# Mutating a nanobody against an ABM domain-containing protein

A glutamate on a strand of the target, met by arginines from the starting nanobody, marked this site on an ABM domain-containing protein from Actinomycetes. Nothing was tested at the bench: all structures and binding effects were computed.

Target sequence: MNSPQNPQNKAATTATAEASIQTEIIVAGRVFVPAEDVETFIAEAQSTYPIAAANPGNVLISFCVDDAATGTVTVLEQWTSQEALDRHLATPEVTALFTKWGPHMRNEVRKFDALNERDPRA

Starting nanobody: QLQLVETGGGLVKPGGSLRLSCVVSGFTVYTRAMAWVRQAPGKELEWVSSIKEKYGLIYYEDSVKGRFTISTDNAKNTLYLQMSSLKPEDTAVYYCARIVDGSVDDLSYYGHWGQGTQVTVSS

Numbering is sequential along each chain, not by an antibody scheme. The glutamate, target E24, formed salt bridges with binder R32 and R98, while binder A33 and I99 rested against target P56 in a nearby loop. Each variant was compared with its parent, the best design so far.

## 1. D to K at position 101

This CDR3 mutation left predicted binding about unchanged. Binder D101 had touched target E83 and A84 and formed a salt bridge with R87. Lysine kept only the E83 contact, but the pose shifted and the backbone of binder G102 gained a hydrogen bond to E83, perhaps compensating. The parent stayed.

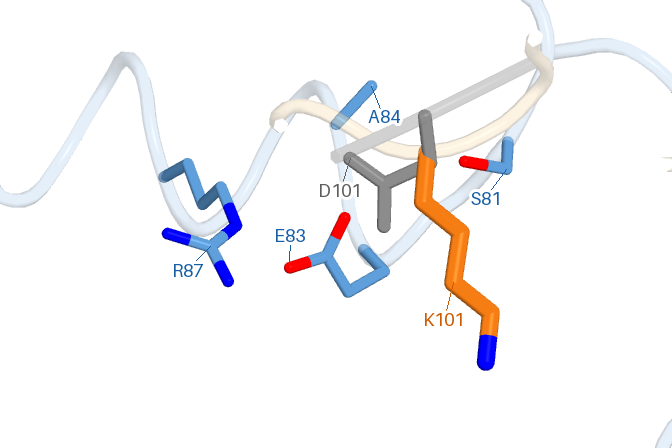
D to K at position 101 near target E83, A84 and R87, with the old side chain gray, the new one orange and target residues blue. Here and below, any dashes link polar atoms that lie close in one sampled model; only those that persist from model to model count as bonds in the text.

## 2. R to H at position 32, R to Q at position 98

This variant's predicted affinity came out far behind the parent's, and it was dropped. Binder R32 in CDR1 had paired with target E24 and E117, and binder R98 in CDR3 with E24. No reliable pose emerged. Losing positive charge beside these glutamates was the likely cause, though neither mutation was tested alone.

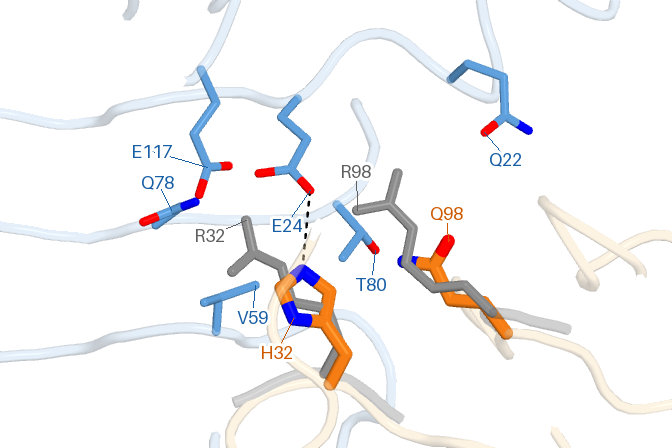
R to H at position 32 and R to Q at position 98, with target E24 and E117.

## 3. K to V at position 52, D to Y at position 101

Together, these mutations produced looser predicted binding and were discarded. Binder K52 in CDR2 had hydrogen-bonded to the backbone of target A53, N55 and N58, which a valine side chain cannot do. Tyrosine removed the charge that paired with target R87. Either loss could have mattered, and the variant's placement was too uncertain to interpret.

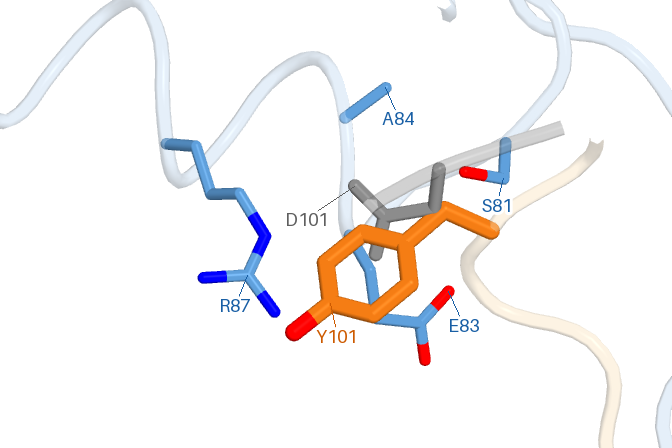
D to Y at position 101, overlaid on the parent's pose, with target E83, A84 and R87.

## 4. K to R at position 54

This CDR2 variant roughly matched the parent in predicted binding and was not kept. Lysine had only grazed target V59 and L60, whereas arginine hydrogen-bonded to the V59 backbone. A new hydrogen bond may gain little when it replaces bonds to water.

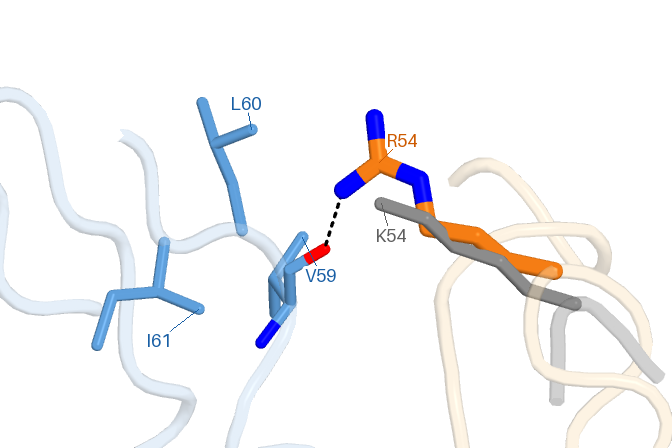
K to R at position 54, with target V59, L60 and I61.

## 5. R to W at position 32, G to E at position 102

Predicted binding fell sharply with this pair, so the parent stayed. Tryptophan could not replace the salt bridges from binder R32 to target E24 and E117. Glutamate added bulk and charge in CDR3, where glycine had brushed target P56 and R87. No dependable pose was found, but a second large loss involving R32 suggested that this arginine mattered.

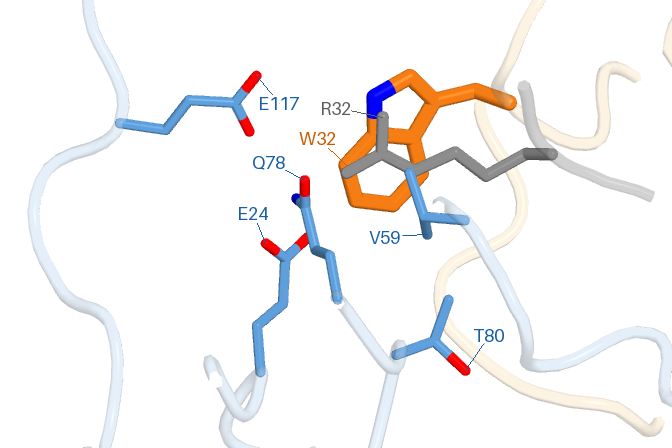
R to W at position 32, with target E24, V59 and E117.

## 6. K to R at position 52

The modelled affinity of this variant came out behind the parent's, and lysine was retained. Arginine preserved the hydrogen bonds to the backbone of target A53, N55 and N58 and added contact with P56. In the shifted pose, the backbone of binder T28 also bonded to target E117. These gains did not explain the loss; lysine may simply have fitted the loop better.

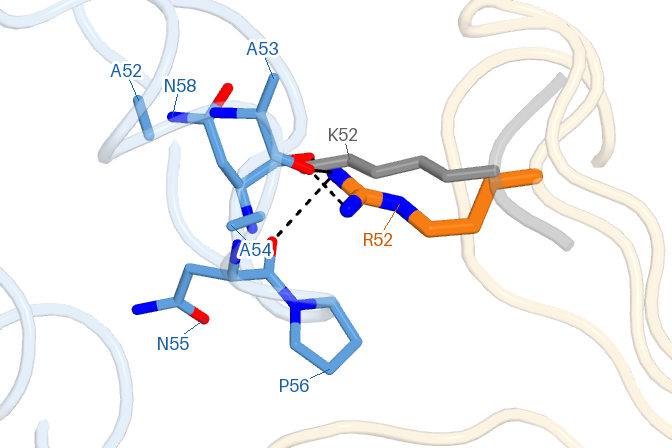
K to R at position 52, with target A53, N55, P56 and N58.

## 7. S to Y at position 108

This CDR3 mutation gave about equivalent predicted binding and was left behind. Although the pose moved, neither residue made lasting contact with the target, so the larger ring apparently had nothing to grip.

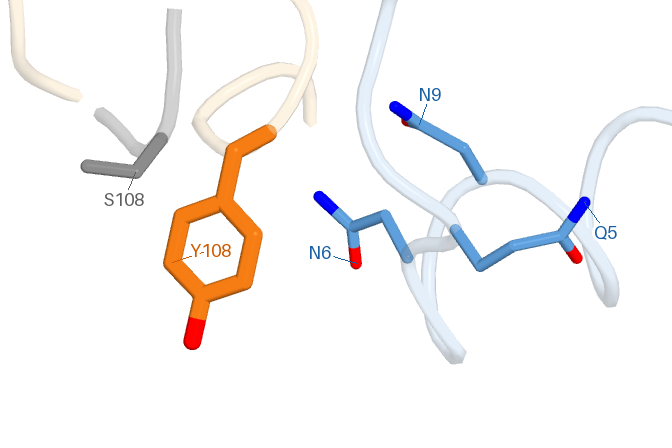
S to Y at position 108, with target Q5, N6 and N9.

## 8. Y to F at position 55

This CDR2 variant stood level with the parent in the predictions and was not adopted. Both rings lay against target A53 despite a shift in pose, suggesting that the tyrosine hydroxyl contributed little.

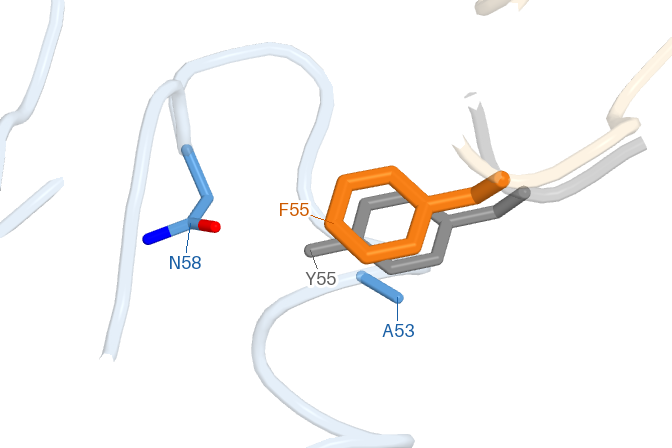
Y to F at position 55, with target A53 and N58.

## 9. G to A at position 102

Computed binding showed no real change with this CDR3 mutation. The pose shifted, but alanine, like glycine, only skimmed target P56 and R87. The added methyl group seemed tolerated without being useful, and glycine stayed.

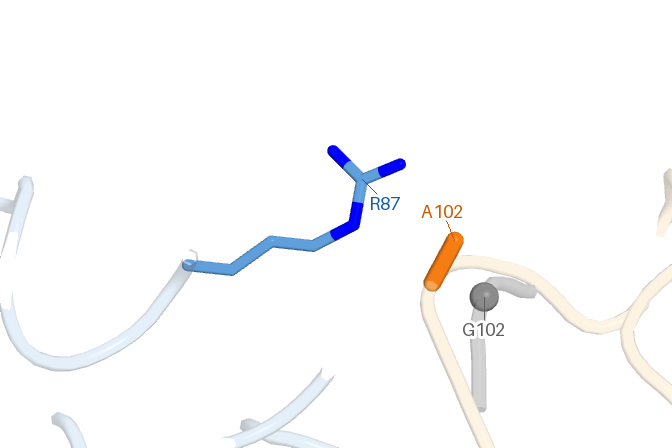
G to A at position 102, with target R87.

## 10. T to M at position 31

This CDR1 variant's predicted affinity came out about even with the parent's. Threonine had scarcely reached target N58 and V59, while the longer methionine settled against V59 in an altered pose. That hydrophobic contact brought no evident benefit, and the parent remained.

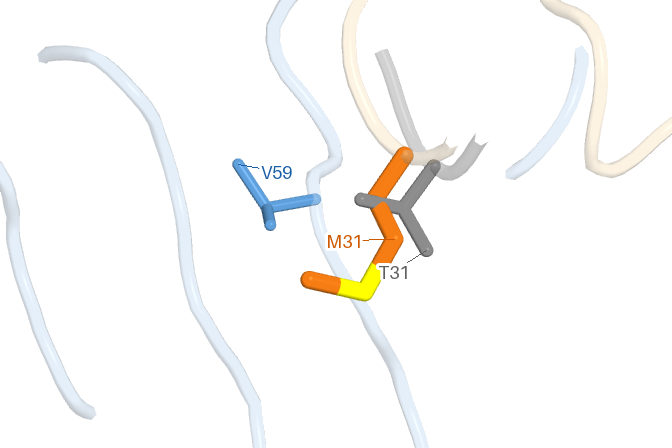
T to M at position 31, with target V59.

## 11. Y to E at position 55

This CDR2 mutation produced tighter predicted binding, and the variant became the parent. Glutamate leaned on target A53 as tyrosine had, so the contacts did not explain the gain. Since phenylalanine had made little difference, negative charge or removal of the ring may have favored the shifted pose.

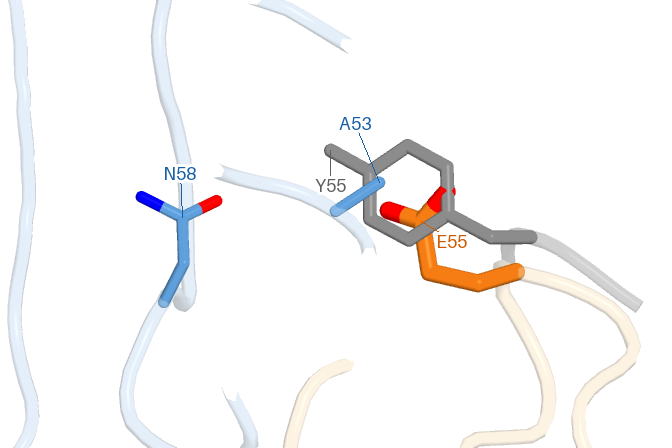
Y to E at position 55, with target A53 and N58.

## 12. T to R at position 28, L to V at position 107

This pair outperformed the parent in predicted binding and was carried forward with E55. In the parent, binder T28 in CDR1 had hydrogen-bonded to target E117 through both backbone and side chain. Arginine kept only the backbone bond, though its charge may have suited that acidic neighbor. In CDR3, valine lost leucine's faint contact with target P7.

As the pose moved, binder V104 gained contact with target P56, and binder D101 lost contact with target A84. Neither mutation could be credited alone.

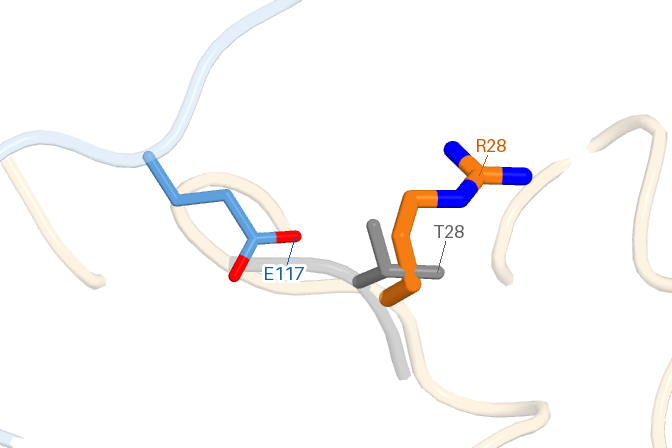
T to R at position 28, with target E117.

## 13. R to I at position 28, Y to H at position 110

Predicted binding decreased with these mutations, and both were rejected. Isoleucine retained the backbone hydrogen bond to target E117, and neither residue at CDR3 position 110 engaged the target consistently. Elsewhere, binder I99 lost its contact with target P56. That loss or the missing positive charge could have contributed, but the mutations' effects were not separable.

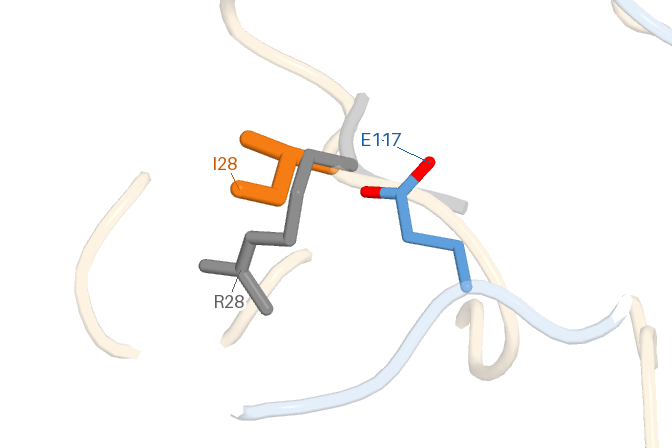
R to I at position 28, with target E117.

## 14. A to S at position 33

This CDR1 variant's predicted affinity came out ahead, making it the new parent. Serine kept alanine's contact with target P56 and added a hydrogen bond to its backbone. A small hydroxyl probably satisfied the proline's carbonyl without crowding it. The gain came even though binder R28 lost its backbone bond to target E117.

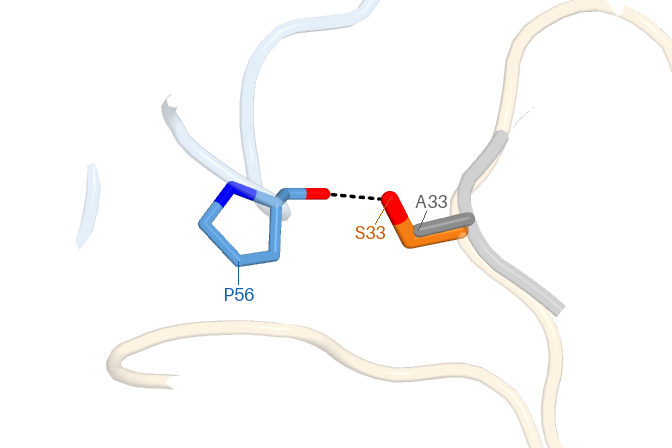
A to S at position 33, with target P56.

## 15. Y to L at position 109

This CDR3 mutation produced looser predicted binding and was not kept. Tyrosine had lightly touched target R87, whereas leucine made no stable contact and the pose shifted. So faint a contact hardly explained the result; the ring may have helped support the binder's loop.

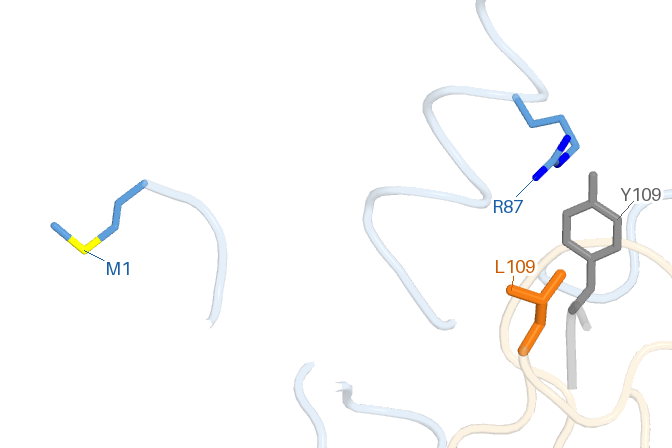
Y to L at position 109, with target M1 and R87.

## What this target wanted from a binder

The best design was variant 14, predicted to bind far better than the start, with moderate confidence in its modelled interface. It carried T to R at position 28, A to S at position 33, Y to E at position 55 and L to V at position 107.

Final nanobody: QLQLVETGGGLVKPGGSLRLSCVVSGFRVYTRSMAWVRQAPGKELEWVSSIKEKEGLIYYEDSVKGRFTISTDNAKNTLYLQMSSLKPEDTAVYYCARIVDGSVDDVSYYGHWGQGTQVTVSS

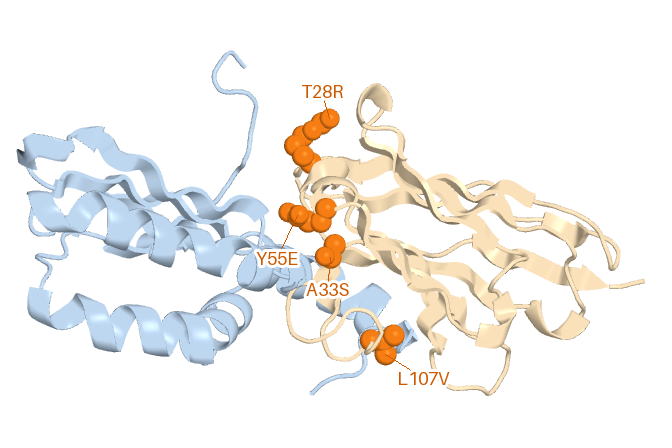
The final complex, with the target pale blue, the binder pale orange and side chains that differ from the start as orange spheres.

The predictions favored arginines at binder positions 32 and 98 facing target E24, with R32 also reaching target E117. Around target P56, they favored hydrogen bonds to the backbone from lysine at binder position 52 and a small serine at 33. In the final model, hydrophobic binder I99 and V104 also lay against that proline, and the backbone of binder V100 bonded to target T80 and S81, though these positions were never mutated.

Glutamate was preferred to an aromatic ring at binder position 55, and R28 with V107 was favored as a pair. Larger side chains at binder positions 31, 54 and 108 brought no predicted gain. The predictions argued against replacing the central arginines, trading binder Y109 for leucine, or exchanging binder K52, even for arginine.